User: The target is an anti-sigma factor antagonist from Cytophagales, and the binder is an antibody Fv.

Target sequence: MKITQQSTESTLTLSLDGELDASSSVLLDTELSKPEILNNQKVLIDCRQLNYISSAGLGVFISHLQTFQDAGVKLVFFNMQDKVHNVFEILGLDSLMTIVPSEVEAVAV

Starting Fv: VH: QITLKESGPTLVKPTQTLTLTCTFSGFSATEGSVQISWIRQPPGKALEWLASILFVDVKRYNPSLKSRLTVTKDTSKNQVVLTMTNMDPVDTATYYCARSDLFYYDYWGQGTLVTVSS VL: DIQMTQSPSSLSTSVGDRVTITCRASQDIDNFLAWYQQKPGKAPKLLIYDADSLESGVASRFSGSGSGTDFTFTISSLQPEDVATYFCQQYYSKVSTFGQGTKLEIK

This is the structural model for those sequences.
Amino acid sequence: MKITQQSTESTLTLSLDGELDASSSVLLDTELSKPEILNNQKVLIDCRQLNYISSAGLGVFISHLQTFQDAGVKLVFFNMQDKVHNVFEILGLDSLMTIVPSEVEAVAV
Amino acid sequence: QITLKESGPTLVKPTQTLTLTCTFSGFSATEGSVQISWIRQPPGKALEWLASILFVDVKRYNPSLKSRLTVTKDTSKNQVVLTMTNMDPVDTATYYCARSDLFYYDYWGQGTLVTVSS
Amino acid sequence: DIQMTQSPSSLSTSVGDRVTITCRASQDIDNFLAWYQQKPGKAPKLLIYDADSLESGVASRFSGSGSGTDFTFTISSLQPEDVATYFCQQYYSKVSTFGQGTKLEIK
Repeated sequence: MKITQQSTESTLTLSLDGELDASSSVLLDTELSKPEILNNQKVLIDCRQLNYISSAGLGVFISHLQTFQDAGVKLVFFNMQDKVHNVFEILGLDSLMTIVPSEVEAVAV
Repeated sequence: QITLKESGPTLVKPTQTLTLTCTFSGFSATEGSVQISWIRQPPGKALEWLASILFVDVKRYNPSLKSRLTVTKDTSKNQVVLTMTNMDPVDTATYYCARSDLFYYDYWGQGTLVTVSS
Repeated sequence: DIQMTQSPSSLSTSVGDRVTITCRASQDIDNFLAWYQQKPGKAPKLLIYDADSLESGVASRFSGSGSGTDFTFTISSLQPEDVATYFCQQYYSKVSTFGQGTKLEIK
């Protein structure tokens, strides 16, 4: 899996390309654990090229939710493919996470 | 070593409330990504999913049974508790708790047979 | 709910034989399917997840294939310890459902 990033003044966008499994989730955890990430108002996760997510990958996002909330940093997912979106919905995680269809909506959050 | 064990009554009368406890070890109840599920198997029949709880307190219930089910956790005791109200003889089954890796159950308890009869 | 139909319901064959069991879903479930082994009086054991991925510690004689609605579970060479009931589970929908099982016996 490859993670690329793009920053604006107060928003960081992480683009996920490939499969988020037990081994590749370490890459994501490293990015989300960087102290400077909390200096953003929003962290956007571009899921357009995210083809698969495991429970370990979901666990990385879940483990950071409280830290982002405590810092007032919005975590927003967008462009999710139907299969990956279904994974979040089946587990009921759409009640805890902000998932929107498009980048325009993600920026507007 | 990951283990799960079901405990509770083995005989329940019709209309009573069943309370089952799943006690687990070998993983932390504070791991927010871990999900514990309750699944039952009537004698000679297919397994039926009842309820699940993520340790971040997201709860899911089988819609056909939702009005009768409550799942809770006690992280200090490494326990998940299922309550099922208004038991009926058709609810006679072996009740399992299981840990999920996402949606499929990688570790199971041994199961406990619950008989519902007068 | 998504119905899972297994066939055959029972199978009796010889040690060393190739065993094939099928599950059919009532709708497209992509690869969101697992296979379990259940021995009498025991809890189920996960063998295959995501239709074709072998669970860690599971013997390589077990395999799975398929996507969409038609799925196949295979034991390449039956061993005496493989006597059990085998069943599939779909997890494509919020209500996970299971096949009724295939009882495997040795002649």

Where do they meet?

Reply: The site is mostly helical. Target Leu58, Ile62, Val87, Ile90, Leu91, Leu93 and Leu96 form a hydrophobic patch, with polar Ser55, Lys83 and Asn86 nearby. All structures and binding effects here are a prediction model's plausible guesses, not measurements.

Binder residues are marked HC for heavy chain or LC for light chain, and numbered sequentially along each. The starting Fv is the current lead until a candidate outranks it.

User: What happens with HC Val58His and HC Arg60Trp?

Reply: The valine rests against target Gly92 and Leu96, while the arginine hydrogen-bonds to the target's Ile90 backbone and touches Leu91. This candidate ranks far worse, with no reliable placement on the target. The two rings may be too bulky here.

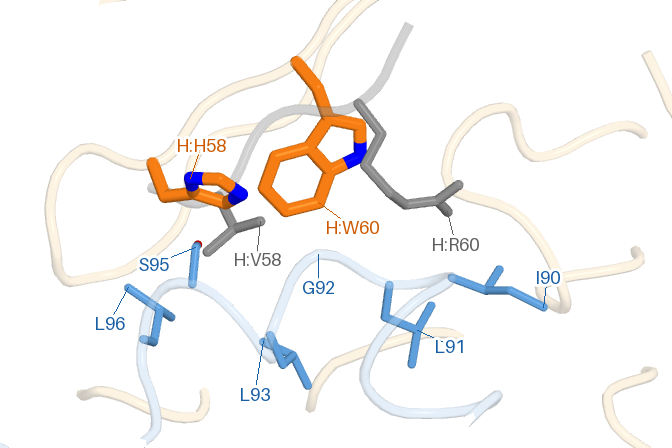
HC Val58His and HC Arg60Trp near target Ile90, Leu91, Gly92 and Leu96, with old side chains gray, new ones orange and target residues blue. Here and below, any dashes link polar atoms that lie close in one sampled model; the text goes by what most predictions agree on, which may be fewer bonds.

User: And HC Arg60Asp with LC Tyr92Phe?

Reply: The arginine bonds to target Ile90, and the tyrosine's backbone to target Asn86. Predicted binding is greatly reduced, and the docking is uncertain. Phenylalanine keeps the same backbone, so suspicion falls on aspartate, which cannot donate a hydrogen bond to a carbonyl.

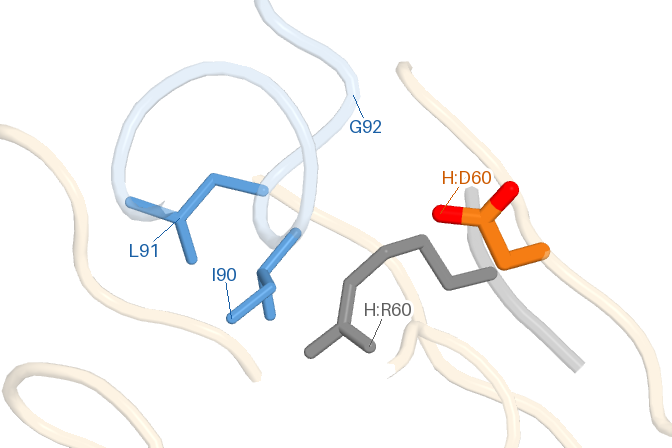
HC Arg60Asp beside target Ile90, Leu91 and Gly92.

User: How about LC Asp30Glu, LC Tyr91Asn and LC Ser93Asp?

Reply: The aspartate forms a salt bridge with target Lys83, and the other two graze target Ile90. Computed binding goes down. The light contacts with Ile90 persist, but the glutamate hardly meets Lys83, suggesting that the charge needs suitable geometry too.

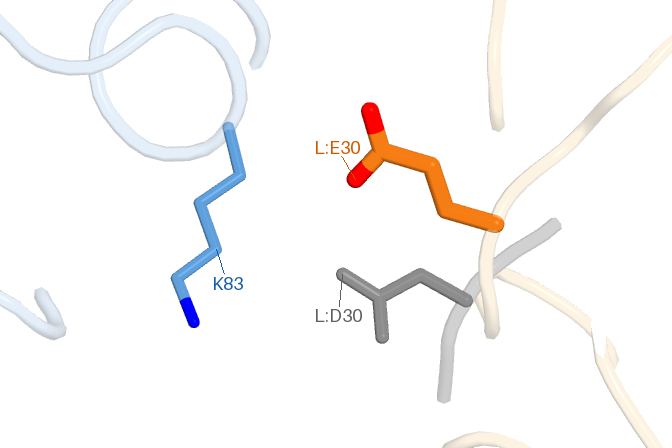
LC Asp30Glu beside target Lys83.

User: What do HC Leu102Thr and LC Lys94Asn do?

Reply: The leucine lies against target Ser54, Ser55 and Leu91; the lysine skims target Glu89 and Ile90. The pair ranks much worse and yields no trustworthy complex. Threonine may be too short and polar to cover the patch.

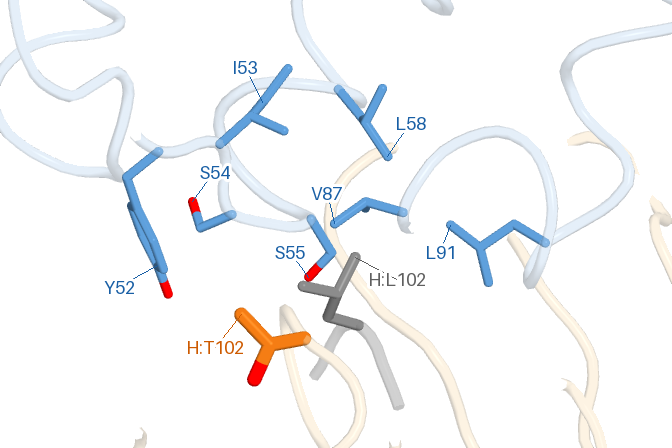
HC Leu102Thr among target Ser54, Ser55, Val87 and Leu91.

User: What about LC Tyr92Thr with LC Lys94His?

Reply: The tyrosine makes the backbone bond to target Asn86, and the lysine brushes target Glu89 and Ile90. Computed binding drops sharply. There is no dependable structure to inspect, but a branched threonine might distort the loop carrying that bond.

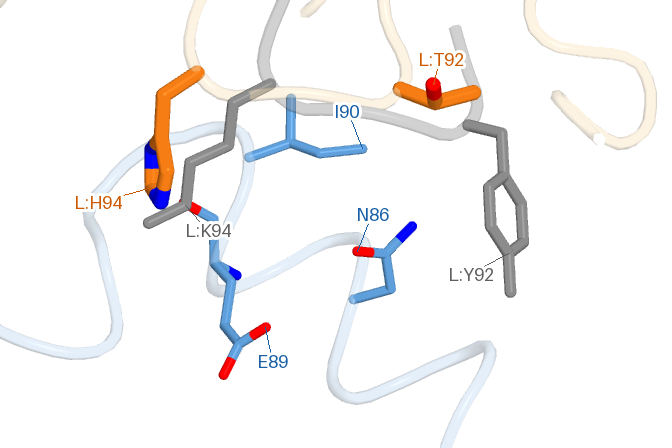
LC Tyr92Thr and LC Lys94His near target Asn86, Glu89 and Ile90.

User: And HC Val56Ile with HC Arg60Asn?

Reply: The valine contacts target Ile62 and Leu96, and the arginine bonds to the target's Ile90 backbone. Predicted binding is essentially unchanged, so the starting Fv remains the current lead. Isoleucine keeps the valine's partners, while asparagine bonds to the backbone of target Leu91. A shorter, neutral donor can apparently stand in for arginine.

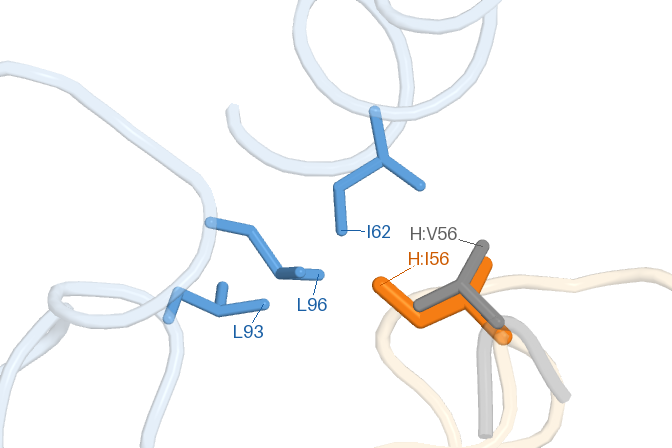
HC Val56Ile beside target Ile62, Leu93 and Leu96.

User: How do HC Arg60Thr and HC Asp101Pro fare?

Reply: Both old residues make hydrogen bonds, the arginine to target Ile90 and the aspartate to target Ser55. This candidate ranks far worse, and its position is unresolved. Both bonds may be lost, since threonine has little reach and proline has no polar side chain.

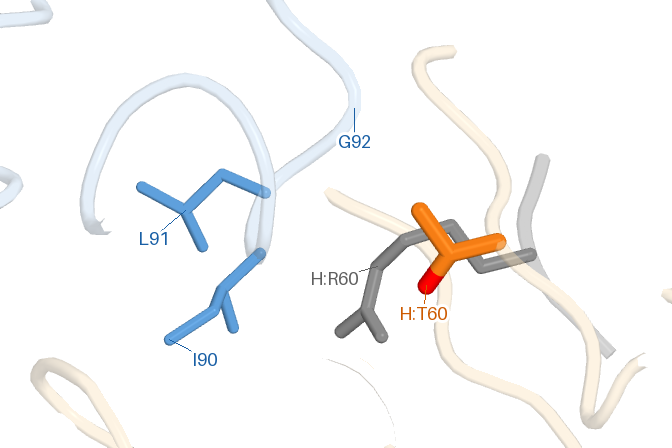
HC Arg60Thr near target Ile90, Leu91 and Gly92.

User: What about HC Asp101Ser with LC Asp50Pro?

Reply: These aspartates hydrogen-bond to target Ser55 and Tyr52, respectively. Predicted binding is strongly reduced, leaving no credible arrangement. Serine may be a poorer partner for target Ser55, or proline may bend the LC loop.

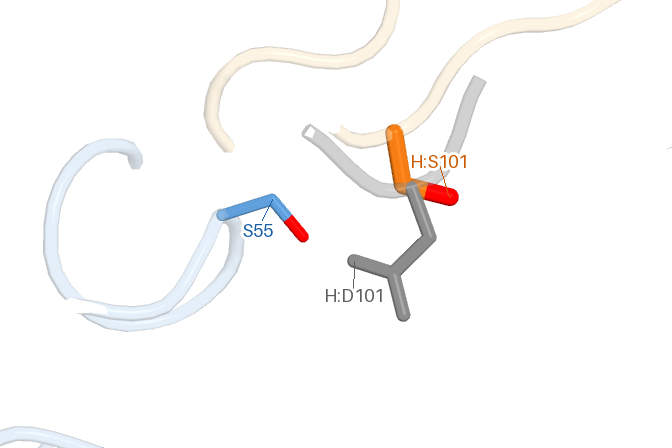
HC Asp101Ser beside target Ser55.

User: And HC Gly32Tyr with LC Asp30Ser?

Reply: The glycine just reaches target Ile62, and the aspartate pairs with target Lys83. Computed binding goes far down, with no settled docking. Crowding by tyrosine and loss of the charge pair are both plausible causes.

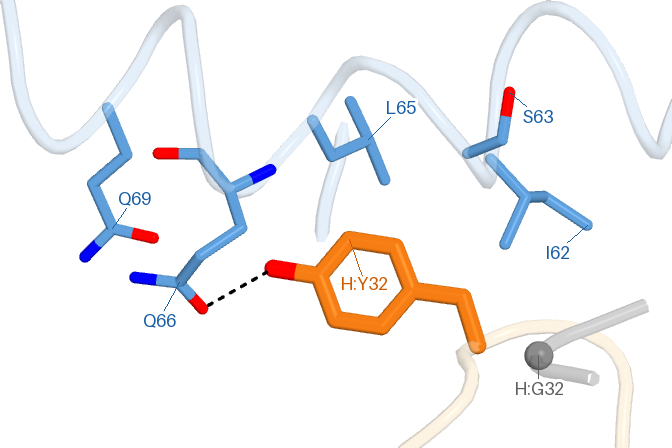
HC Gly32Tyr near target Ile62, Leu65 and Gln66.

User: What comes of LC Asp30Tyr, LC Ser93Leu and LC Lys94Val?

Reply: The aspartate bridges to target Lys83. The serine and lysine lightly touch target Ile90, the lysine also Glu89. The trio ranks much worse and cannot be placed reliably. Extra hydrophobic surface here seems not to compensate for removing the salt bridge.

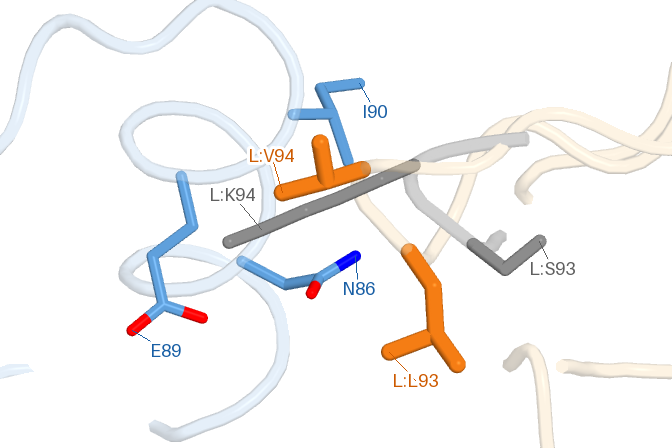
LC Lys94Val and LC Ser93Leu near target Asn86, Glu89 and Ile90.

User: How about HC Gly32Phe with LC Lys94His?

Reply: Both old contacts are faint, the glycine's with target Ile62 and the lysine's with target Glu89 and Ile90. Predicted binding is greatly reduced, and the complex is ill defined. The HC loop may need glycine's smallness or flexibility, though the histidine also appears in an earlier losing candidate.

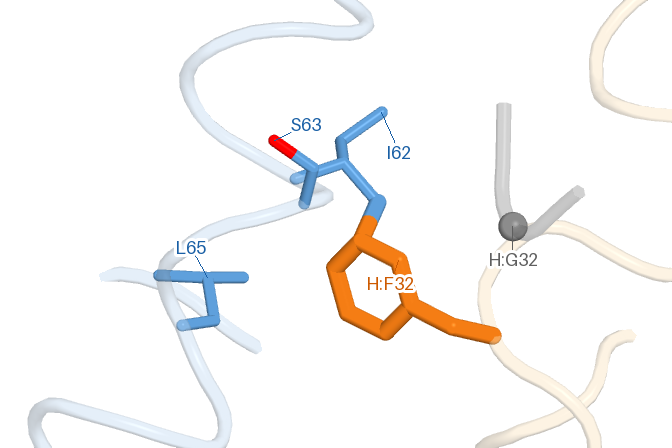
HC Gly32Phe beside target Ile62, Ser63 and Leu65.

User: And HC Ser33Val, HC Phe55Leu and LC Tyr91Leu?

Reply: The serine skims target Ser55, Gly59 and Ile62, the phenylalanine has no consistent contact, and the tyrosine grazes target Ile90. This candidate ranks better and becomes the current lead. HC Val33 nestles against target Leu58 and Leu91, and its backbone bonds to target Ser55. The other swaps add no contact, so filling this hydrophobic space is the likeliest explanation, although it is not tested alone.

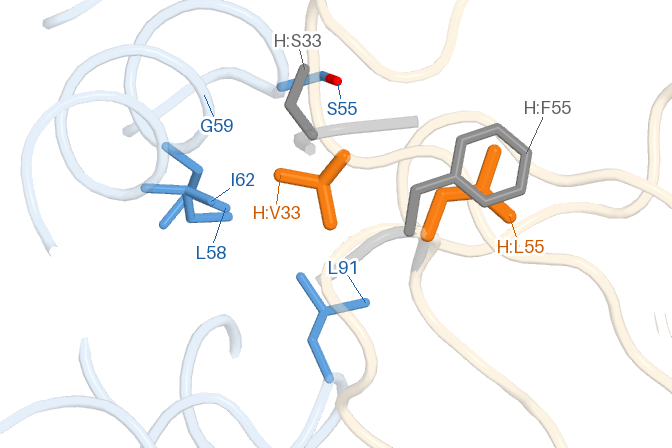
HC Ser33Val and HC Phe55Leu with target Ser55, Leu58 and Leu91.

User: What happens with HC Val33Asn and LC Leu91Tyr?

Reply: The valine holds those contacts with target Ser55, Leu58 and Leu91, while the LC leucine brushes target Ile90. Computed binding goes down. Asparagine bonds to target Ser55 but leaves the leucines, although HC Leu102 picks up target Leu91. The restored tyrosine remains peripheral, which supports a preference for a nonpolar side chain at HC 33.

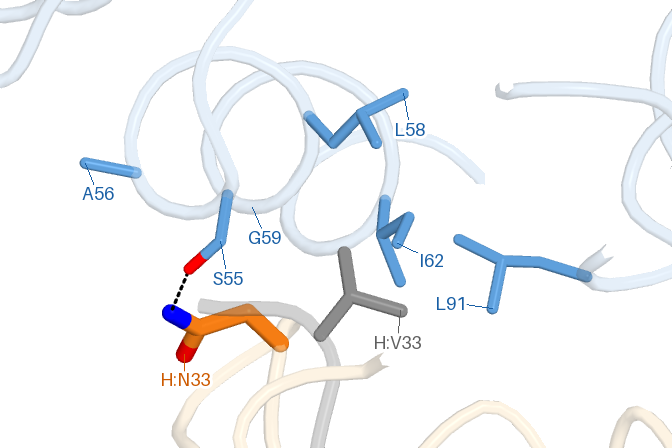
HC Val33Asn among target Ser55, Leu58 and Leu91.

User: What about HC Phe103Met with LC Lys94Leu?

Reply: The phenylalanine covers target Val87, Ile90 and Leu91. In the current lead, the lysine lies along target Glu89 and Ile90 and forms a salt bridge with target Asp94. The ranking is about the same, and neither swap is kept. Both new residues retain only target Ile90, but HC Gln35 gains target Leu91 and HC Leu102 gains target Val87, perhaps offsetting the losses.

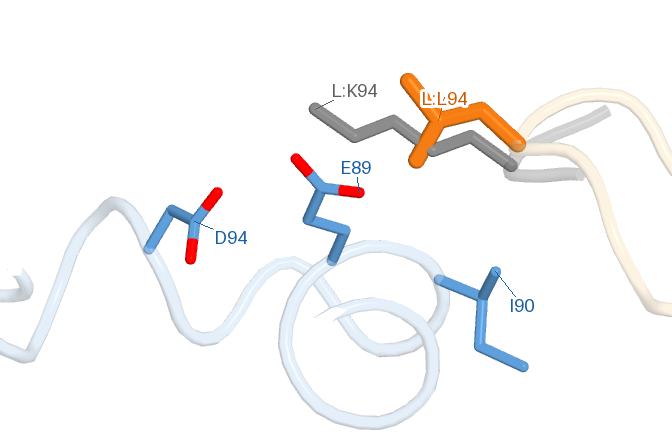
LC Lys94Leu near target Glu89, Ile90 and Asp94.

User: And HC Arg60Met with HC Asp101Met?

Reply: The arginine bonds to the target's Ile90 backbone and leans on Ile90 and Leu91; the aspartate bonds to target Ser55. Predicted binding is sharply reduced. HC Met60 touches target Ile90, Leu91 and Gly92 without a hydrogen bond, and HC Met101 bonds to Ser55 through its backbone. Target Leu91 trades HC Phe103 for HC Leu54. Nonpolar contact seems a poor substitute for these polar side chains.

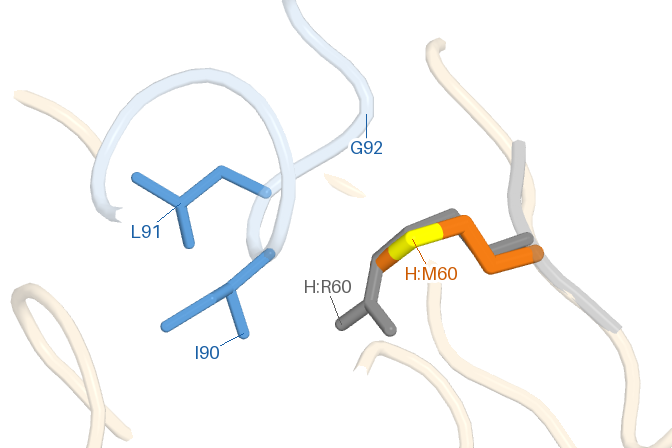
HC Arg60Met beside target Ile90, Leu91 and Gly92.

User: How do HC Leu54Phe and LC Asn31Tyr fare?

Reply: The leucine sits against target Leu93, and the asparagine just reaches target Lys83. This candidate ranks worse. Phenylalanine adds target Leu91, tyrosine lies against Lys83, and HC Leu102 and LC Phe32 gain hydrophobic contacts. However, HC Val33 loses its bond to target Ser55, and HC Val56 leaves target Ile62. The larger rings may shift the Fv away from that helix.

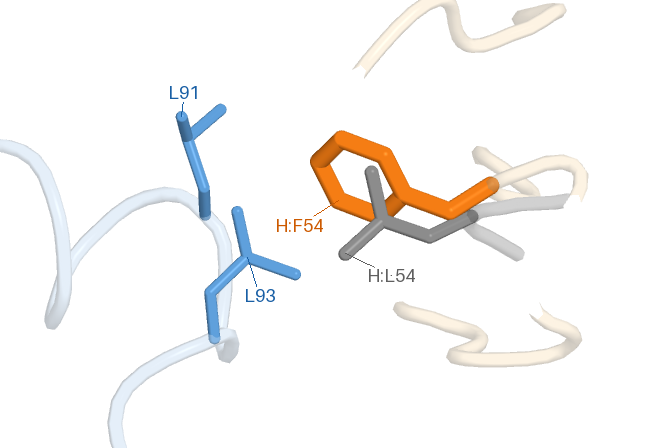
HC Leu54Phe beside target Leu91 and Leu93.

User: What do HC Phe103Leu and LC Asn31Asp do?

Reply: The phenylalanine spans target Val87, Ile90 and Leu91, while the asparagine grazes target Lys83. Predicted binding is improved, and both swaps enter the current lead. LC Asp31 takes over the Lys83 salt bridge from LC Asp30. HC Leu103 keeps target Ile90 and Leu91, HC Leu102 gains target Val87 and Leu91, and HC Gln35 also reaches the latter. A better-placed charge, room for neighbours to settle, or both could explain the gain.

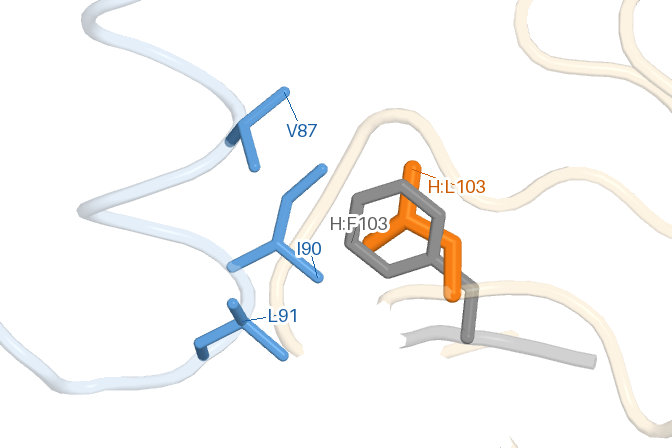
HC Phe103Leu near target Val87, Ile90 and Leu91.

User: And HC Arg60Asn with LC Val95Pro?

Reply: The arginine touches target Ile90 and bonds to its backbone; the valine has no lasting target contact. Computed binding goes up, and both swaps are kept. Asparagine again bonds to the target's Leu91 backbone, while HC Leu103 and LC Phe32 lose contact with target Ile90. These contacts do not explain the gain. The earlier candidate with this asparagine ranks level, so proline may help by stiffening its loop, but the surrounding residues differ too.

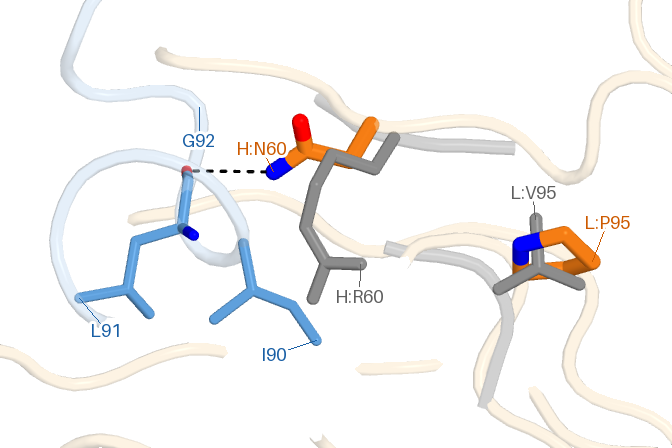
HC Arg60Asn and LC Val95Pro with target Ile90, Leu91 and Gly92.

User: Which design ranks best overall?

Reply: The current lead, which ranks far better than the start and has a confidently predicted interface. It carries HC Ser33Val, Phe55Leu, Arg60Asn and Phe103Leu, plus LC Asn31Asp, Tyr91Leu and Val95Pro.

Its sequence: VH: QITLKESGPTLVKPTQTLTLTCTFSGFSATEGVVQISWIRQPPGKALEWLASILLVDVKNYNPSLKSRLTVTKDTSKNQVVLTMTNMDPVDTATYYCARSDLLYYDYWGQGTLVTVSS VL: DIQMTQSPSSLSTSVGDRVTITCRASQDIDDFLAWYQQKPGKAPKLLIYDADSLESGVASRFSGSGSGTDFTFTISSLQPEDVATYFCQQLYSKPSTFGQGTKLEIK

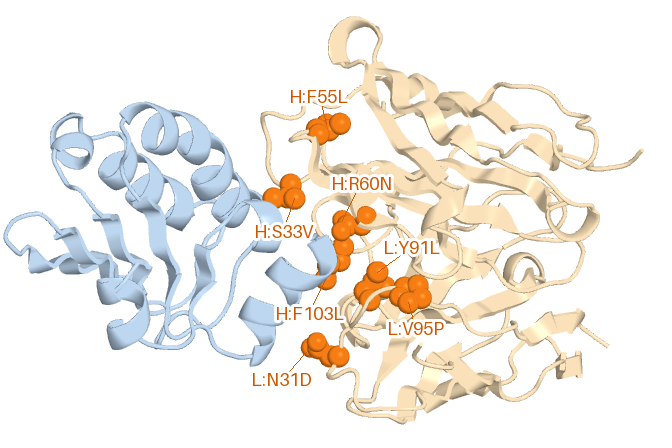
The whole final complex, with the target pale blue, the binder pale orange and side chains that differ from the start as orange spheres.

User: So what does this target want from a binder?

Reply: The predictions favor moderately sized aliphatic side chains over the hydrophobic patch. HC Val33, Leu54, Leu102 and Leu103 cover target Leu58, Val87, Leu91 and Leu93, helped by HC Gln35 and LC Phe32. HC Val56 and Val58 extend the cover to target Ile62 and Leu96.

Around the patch, they favor matched polar partners: HC Asp101 for target Ser55, asparagine or arginine at HC 60 for the target backbone, and an aspartate at LC 31 or LC 30 for target Lys83. The backbones of HC Val33 and LC Tyr92 bond to target Ser55 and Asn86, so loop shape probably matters too.

Every candidate combines swaps, so individual warnings are tentative. Still, the predictions argue against aromatic rings at HC 32, 54, 58 and 60, small polar residues at HC 33 and 102, replacing HC Asp101, and leaving target Lys83 without a well-placed acidic partner.